# Nanobody variants against 8-oxo-dGTP diphosphatase

Target, 8-oxo-dGTP diphosphatase from Micrococcales: MSQALEGGGCQIILVAADGAVLLQLRDDKDWIPYPGMWAVPGGMLEPGESPLDCIVREVREELGVDLAPEVVVHLETVVRSYGVEHTFTAPLDVPADEIVLTEGQRVDWFTPEQVAQMHLAYEDDDVLAAFFAARA

Starting nanobody, numbered sequentially rather than by an antibody scheme: EVQLVESGGGLVQPGGSLTLSCAASGFIFRFWDMAWYRQAPGKKRELVAGVSIDDTTGYMDSVKGRFTISRDNAKNSVYLQMNSLRAEDTAVYYCAAVDPKSDRPMYWGQGTLVTVSS

Computed backbone of the complex, before any changes:
């Protein structure tokens, strides 16, 4: 059976009431993929971790936000360059300057129009385009 | 559970060479970035070299041209070839598995000591 279905990553489209989404700026290091580009927040599953537990943990660790698991909605699970990717969405209505970052990372809210003018890390352009189209 | 086991450290003269190895288990190795860090006595642990899941590599400036990182996904292993060693390379070297989404090192080995001394 395919090892591509074991492990993998999770990511989350955090959406504000006005439809803006929260993106995270990747480190600008020469050895990582997509250095210095904006991306949907997320991280890799730890051994034995469910995708839902993973994304709740990642949001807490990266953004300092405690999401209630019941507001987290699964959108899709697909194969990406780093394995299986589980994509979720949840509402979040806090200003970017109130989000506590743990490693000097940067986040900001971007409207659908702003996202359309950006080139994002990984396949995040396509993920967000589909997300916005489904909400229209 | 997750294990990273370094080997290959030892005592070597300036100008010499060593190859460090790190054997990984307990996670799907090919989906993680891998890195070598080092910590000299009284210093903070610092990134030495990294290799991403797409085989892109990077090095700290002081080791460029002397050190080479590589990975073997079939053997779940990452290597650090260290040439032209200098006294300032003396440190405990750590293997790390780095989350490619968050860029955070998540799993660490116990370290292997490299001593460069005449």
């Amino acid at each position: 059976m395919s090892q591509a279905l074991e492990g993998g990553g999770c990511q989350i489209i955090l959406v504000a009431a006005d439809g803006a989404v929260l993106l995270q700026l990747r480190d600008d290091k020469d050895w990582i993929p997509y250095p210095g580009m904006w991306a949907v927040p997320g991280g890799m599953l730890e051994p034995g971790e469910s995708p839902l537990d993973c994304i709740v943990r990642e949001v807490r660790e990266e953004l300092g936000v405690d999401l209630a698991p019941e507001v987290v909605v699964h959108l899709e699970t697909v194969v990406r360059s780093y394995g299986v990717e589980h994509t979720f969405t949840a509402p979040l209505d806090v200003p970017a300057d109130e989000i506590v970052l743990t490693e000097g990372q940067r986040v900001d809210w971007f409207t659908p129009e702003q996202v359309a003018q950006m080139h994002l890390a990984y396949e995040d352009d396509d993920v967000l385009a589909a997300f916005f189209a489904a909400r229209a | 559970e997750v294990q990273l086991v370094e080997s290959g450290g030892g005592l070597v003269q300036p100008g010499g060479s060593l190859t460090l190895s790190c054997a990984a288990s307990g996670f799907i190795f090919r989906f993680w970035d891998m890195a070598w860090y080092r910590q000299a006595p009284g210093k903070k642990r610092e990134l030495v070299a990294g290799v991403s899941i797409d085989d892109t590599t990077g090095y700290m400036d002081s080791v460029k041209g002397r050190f080479t990182i590589s990975r073997d996904n079939a053997k779940n292993s990452v290597y650090l070839q260290m040439n032209s060693l200098r006294a300032e390379d003396t440190a405990v070297y750590y293997c790390a598995a780095v989350d490619p989404k968050s860029d955070r090192p998540m799993y660490w080995g116990q370290g292997t000591l490299v001593t460069v001394s005449s």

All structures and binding effects here are computed, and confirming them would take experiments.

## CDR3 and neighbouring CDR1

M106K, in CDR3, is predicted to strengthen binding over the starting design. The methionine rests against target E46, whereas the lysine forms salt bridges with target E58 and E61, and binder R104 gives up its own bridge to E58. A positive charge appears to suit this acidic helix despite the nearby target R57. This variant becomes the current lead.

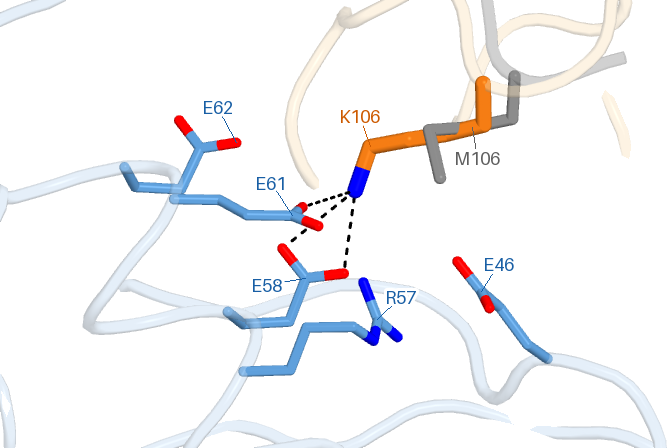
M106K, with the old side chain gray, the new one orange, and target E46, R57, E58, E61 and E62 blue. Dashes in these pictures mark polar contacts in a single prediction; the discussion ignores those that don't recur across predictions.

K101T, also in CDR3, gives a far poorer predicted binder. The lysine lies along target G42, G43 and M44, hydrogen-bonds to Q11 and pairs with E85. With threonine, no reliable binding arrangement emerges, plausibly because a short, neutral side chain cannot reach those polar partners.

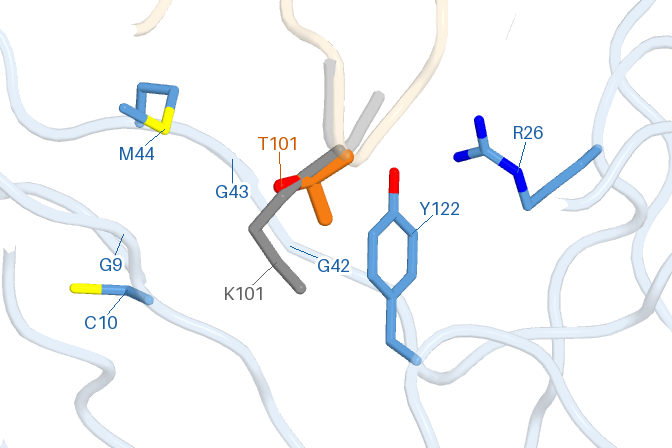
K101T among target residues including R26, G42, G43, M44 and Y122.

The CDR3 swap P100V makes a better predicted binder and is carried forward. Valine keeps the proline's backbone hydrogen bonds to target R26 and Y122 and its contact with M44, and it also meets target Y82. The added nonpolar contact is a likely source of the gain.

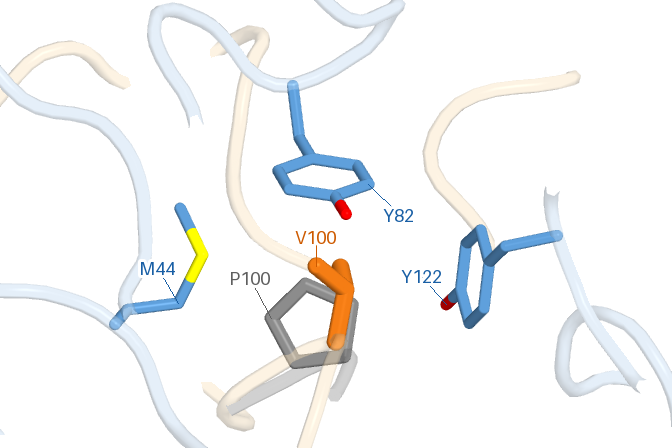
P100V beside target M44, Y82 and Y122.

In CDR1, W32V/A35Y is predicted to weaken binding greatly. Valine still touches target M44, and tyrosine presses on target W31, which alanine only grazed. Binder D33 loses W31, however, and binder V100 and K101 lose M44. New salt bridges from CDR3 to target K29 and D124 evidently do not compensate. Either the smaller residue at 32 or the larger one at 35 could be responsible.

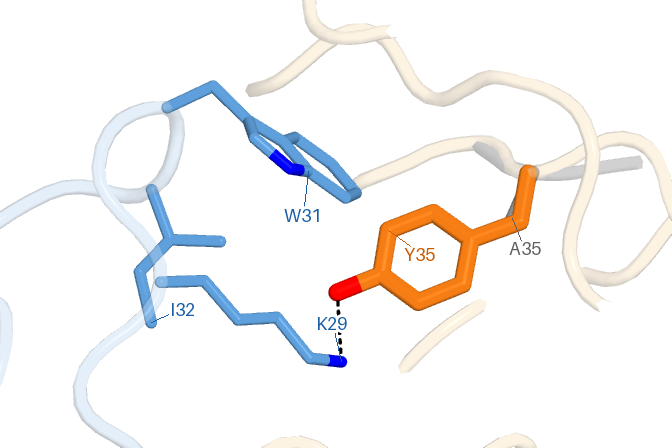
A35Y with target K29, W31 and I32.

## CDR3 and the residues around target W31

V100L/D103T, both in CDR3, is a better predicted binder and becomes the current lead. Leucine retains the valine's contacts and extends to target P33. The aspartate forms a salt bridge with target R26 but sits near the like-charged target D27; threonine gives up the bridge, hydrogen-bonds to D27 and stays against I32. Trading repulsion for a hydrogen bond could explain the gain, though this variant does not separate the swaps.

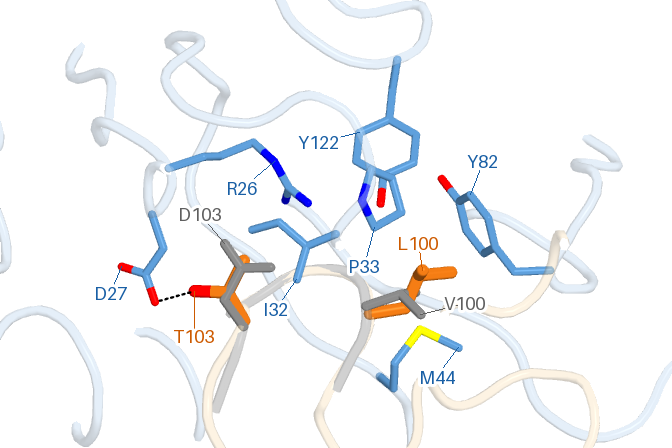
V100L/D103T with target R26, D27, I32, P33, M44, Y82 and Y122.

T56N/S102T, spanning CDR2 and CDR3, is predicted to strengthen binding, and both swaps are kept. Binder position 56 touches target W31 either way. At 102, serine only skims the target, while threonine, with its extra methyl group, settles against target E62. Binder S52 gains contact with W31 and binder K106 bridges to target E46, although some packing is lost elsewhere. Neither swap can be credited alone.

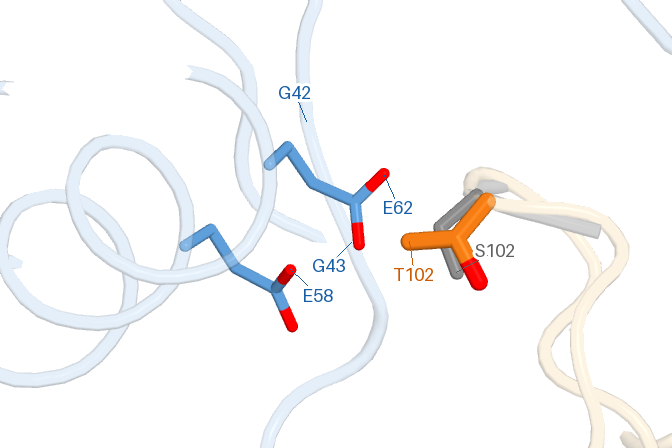
S102T near target G42, G43, E58 and E62.

With D33R in CDR1, the nanobody is a much poorer predicted binder. Arginine keeps the aspartate's contact with target W31 and adds I32, but binder S52 and N56 come away from W31, and binder L100 loses its backbone hydrogen bond to target R26. The long, oppositely charged side chain seems to gain contact at its neighbours' expense.

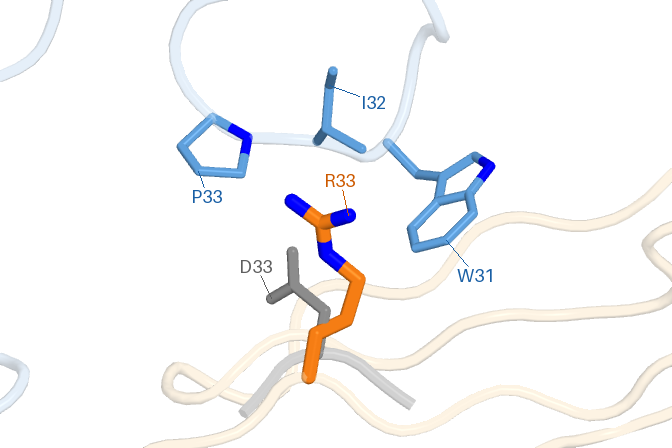
D33R beside target W31, I32 and P33.

Combining CDR1 and CDR3 swaps in D33W/D99L is predicted to weaken binding sharply. In the current lead, D33 lies against target W31, while D99 sits on target G43 and M44 and hydrogen-bonds to the M44 backbone. The variant cannot be placed on the target with confidence. Leucine's side chain cannot make that bond and tryptophan may crowd W31, so either could contribute.

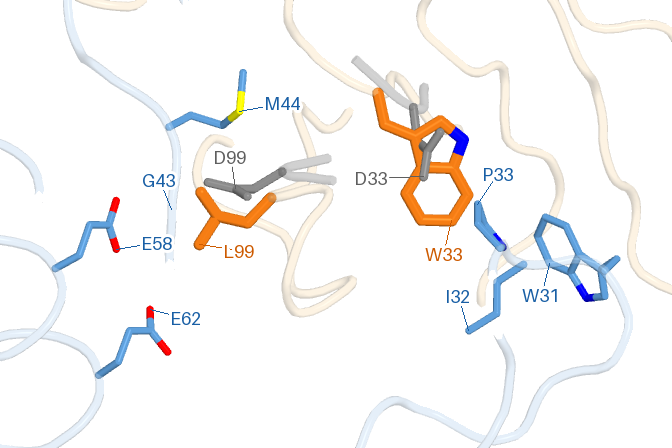
D33W/D99L with target residues including W31, I32, G43, M44 and E58.

## The centre of CDR3

L100F yields a poorer predicted binder. Phenylalanine preserves the backbone hydrogen bonds and the contacts with target M44 and Y82, and adds packing against target P33 and Y122. These contacts do not explain the decline, though the rigid ring may be too bulky to sit comfortably.

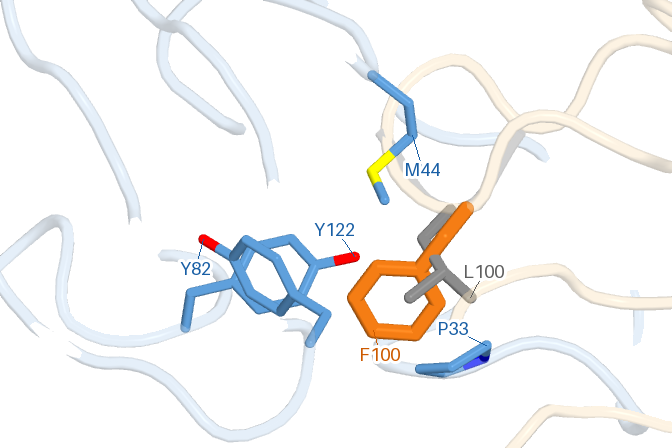
L100F among target P33, M44, Y82 and Y122.

At the next position, K101Q is predicted to weaken binding. Glutamine still follows target G42 and G43 and hydrogen-bonds to the G43 backbone, but it loses target Q11 and M44. The salt bridge with target E85 becomes a hydrogen bond, which suggests that a neutral polar group cannot fully replace lysine's charged tip.

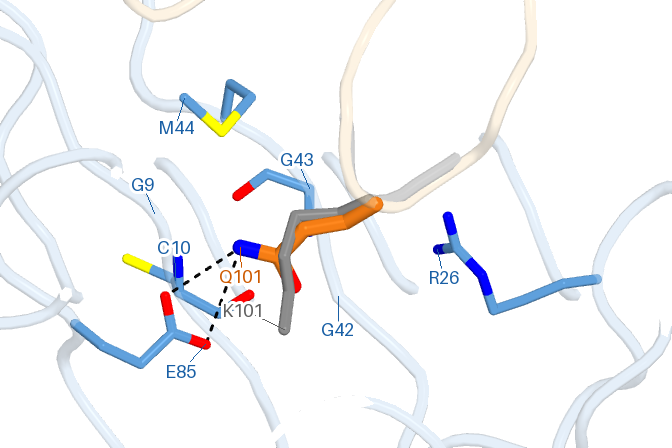
K101Q with target residues including R26, G42, G43, M44 and E85.

L100V, a return to valine, is a better predicted binder and takes over as the current lead. The residue's own contacts with target R26, M44, Y82 and Y122 are unchanged. Elsewhere, binder I53 meets target S81 and binder K101 regains a hydrogen bond to Y82, so the smaller side chain may let the interface settle. This also points to D103T as the useful half of V100L/D103T, although the background has since changed.

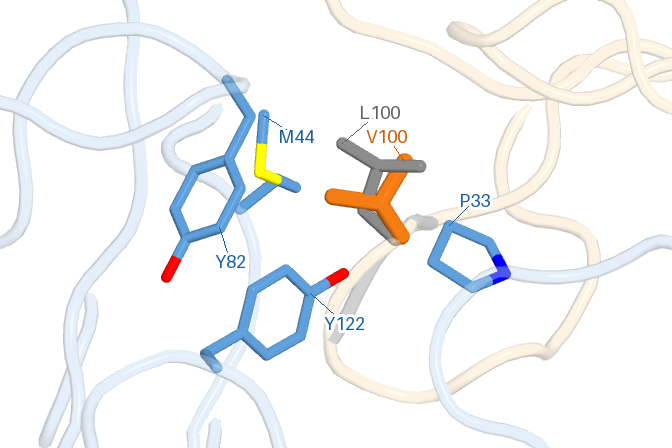
L100V against target P33, M44, Y82 and Y122.

S52N/K101R, in CDR2 and CDR3, is a far poorer predicted binder. Asparagine keeps the serine's contact with target W31, bonds to its backbone and reaches P33, while binder N56 loses W31. Arginine retains the hydrogen bonds to target Q11 and Y82 but pairs with target D124 in place of E85. This variant alone cannot assign the loss to either swap.

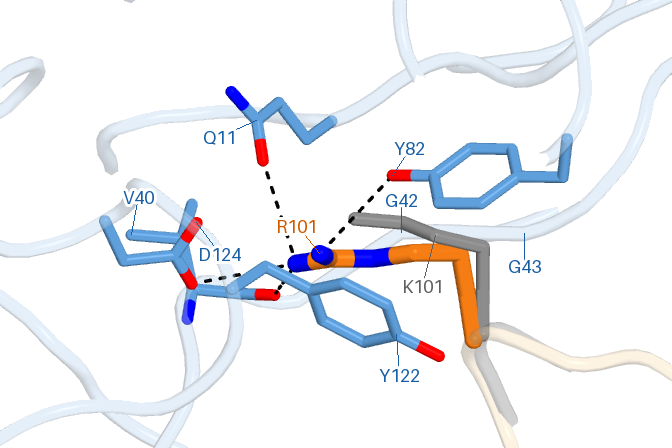
K101R from the paired swap, with target Q11, V40, G42, G43, Y82, Y122 and D124.

The CDR3 swap T102H is predicted to weaken binding substantially. Histidine stays on target E62 and adds a hydrogen bond to E58. Packing is lost, however, between binder K101 and target E85, binder T103 and target R26, and binder L47 and target W31. The ring may need more room than this site offers, shifting the nanobody.

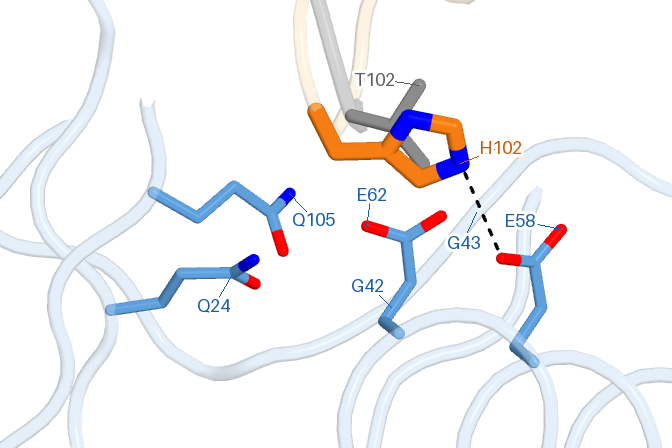
T102H near target Q24, G42, G43, E58, E62 and Q105.

On its own, K101R makes a poorer predicted binder. Arginine again exchanges target E85 for D124 and loses M44, while gaining target Y122 and the V40 backbone. Positive charge is apparently not enough, and lysine's slimmer tip may fit better beside E85. The decline is smaller than with S52N/K101R, suggesting that S52N adds a cost in that pair.

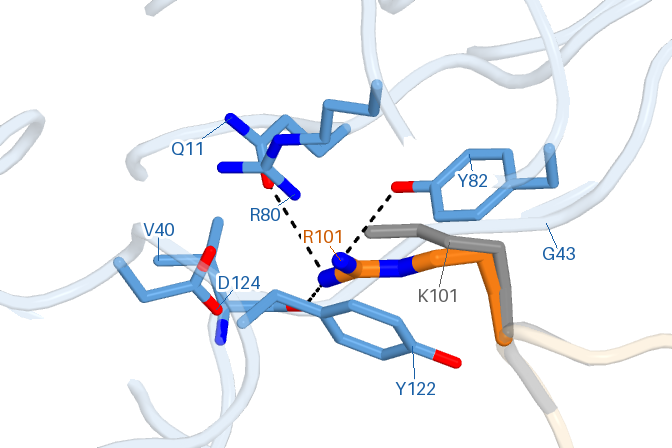
K101R alone, with target Q11, V40, G43, R80, Y82, Y122 and D124.

D99Q/V100L, at adjacent CDR3 positions, is predicted to weaken binding severely, and its modelled complex is too uncertain for contacts to be read. The previous lead carries L100 and differs from this variant only at 99, so D99Q is the likely main cause. Aspartate's short reach may be what positions its hydrogen bond to the target M44 backbone, outweighing repulsion from target E58.

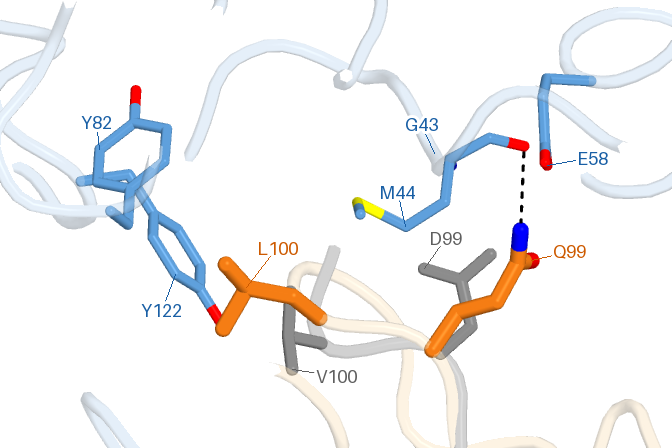
D99Q/V100L with target G43, M44, E58, Y82 and Y122.

## CDR1 and CDR2 along the target's W31 loop

D33T, in CDR1, produces a much poorer predicted binder. Threonine still touches target W31, but binder S52 and N56 no longer lie against it, even though S52 gains a backbone hydrogen bond there. D33R loses the same packing, so size alone is an unlikely explanation. Aspartate may help arrange the binder surface around the tryptophan.

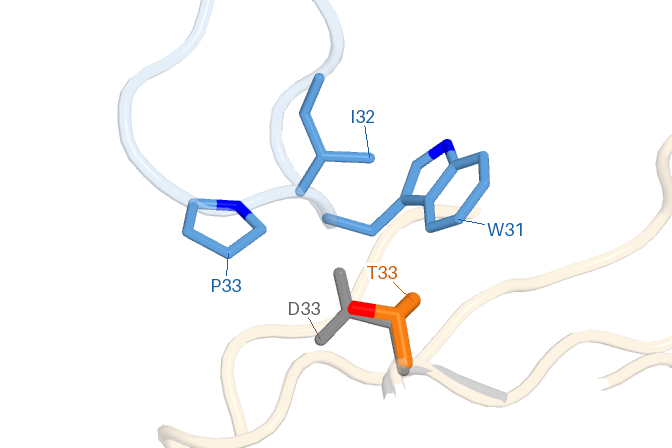
D33T next to target W31, I32 and P33.

D54G, in CDR2, leaves predicted binding about the same, and the current lead stands. Aspartate only brushes target P33, and glycine makes no lasting contact, consistent with a position at the edge of the interface.

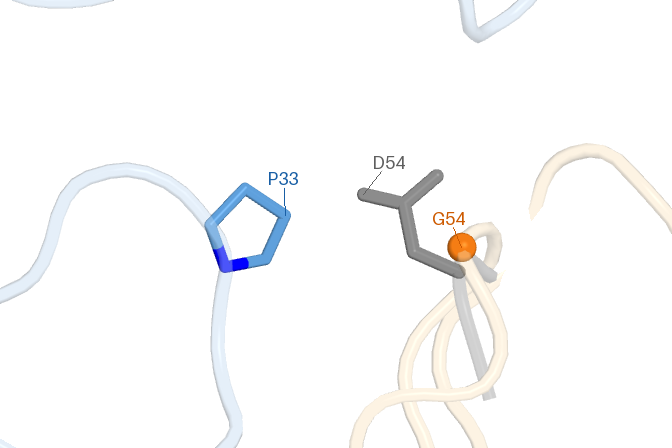
D54G near target P33.

G58Y, also in CDR2, is predicted to weaken binding greatly. Glycine scarcely meets target D30 and W31. Tyrosine lies against W31, but the binder's framework residue L47 loses target K29 and W31, and binder T103 loses target R26. As may happen with A35Y, the added ring seems to displace existing contacts.

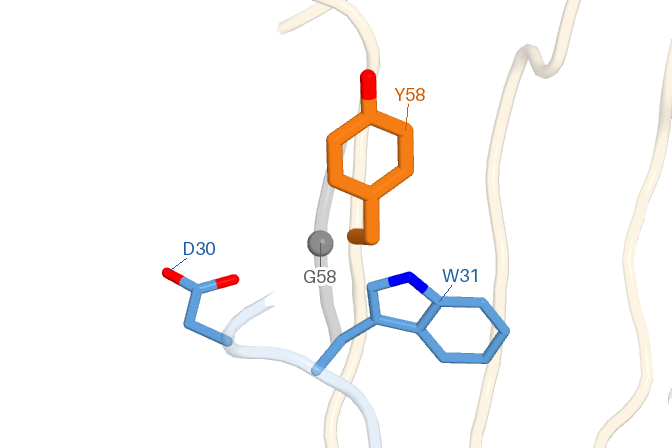
G58Y beside target D30 and W31.

## The whole interface

The best design of the series carries T56N/P100V/S102T/D103T/M106K. It is a far better predicted binder than the start, and its interface is modelled with confidence.

Final sequence: EVQLVESGGGLVQPGGSLTLSCAASGFIFRFWDMAWYRQAPGKKRELVAGVSIDDNTGYMDSVKGRFTISRDNAKNSVYLQMNSLRAEDTAVYYCAAVDVKTTRPKYWGQGTLVTVSS

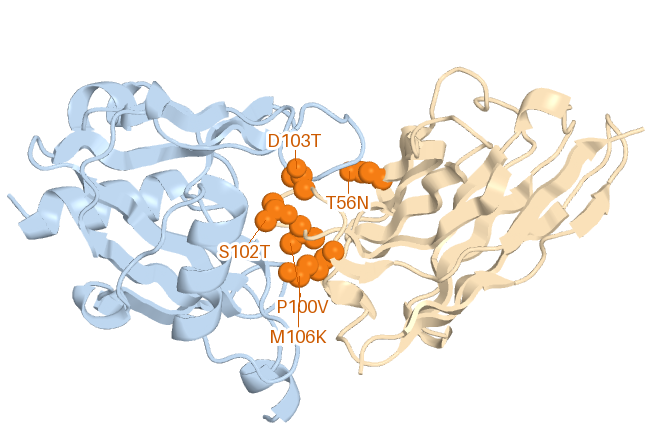
The final complex, with the target pale blue, the binder pale orange, and side chains that differ from the start as orange spheres.

The predictions favor an interface built around binder positions 99 to 101. At 99 they prefer aspartate, bonded to the target M44 backbone. At 100 they prefer a compact hydrophobic residue against target M44 and Y82, with valine ahead of proline, leucine and phenylalanine. At 101, lysine reaching target Q11 and E85 outperforms threonine, glutamine and arginine.

Along the target's acidic stretch they favor positive charge, with binder K106 pairing with target E46 and E61, and binder R104 with target E62. Small, neutral threonines appear to suit binder 102 and 103, the latter facing target D27, though each enters only as part of a pair.

Target W31 is the other anchor, and the predictions favor surrounding it with binder D33, L47, S52 and N56 while keeping binder 58, and probably 35, small. They argue against replacing binder D33, D99 or K101, and against rings at 58, 100 or 102. On this target, a larger side chain often adds a contact of its own while the design as a whole becomes a poorer predicted binder.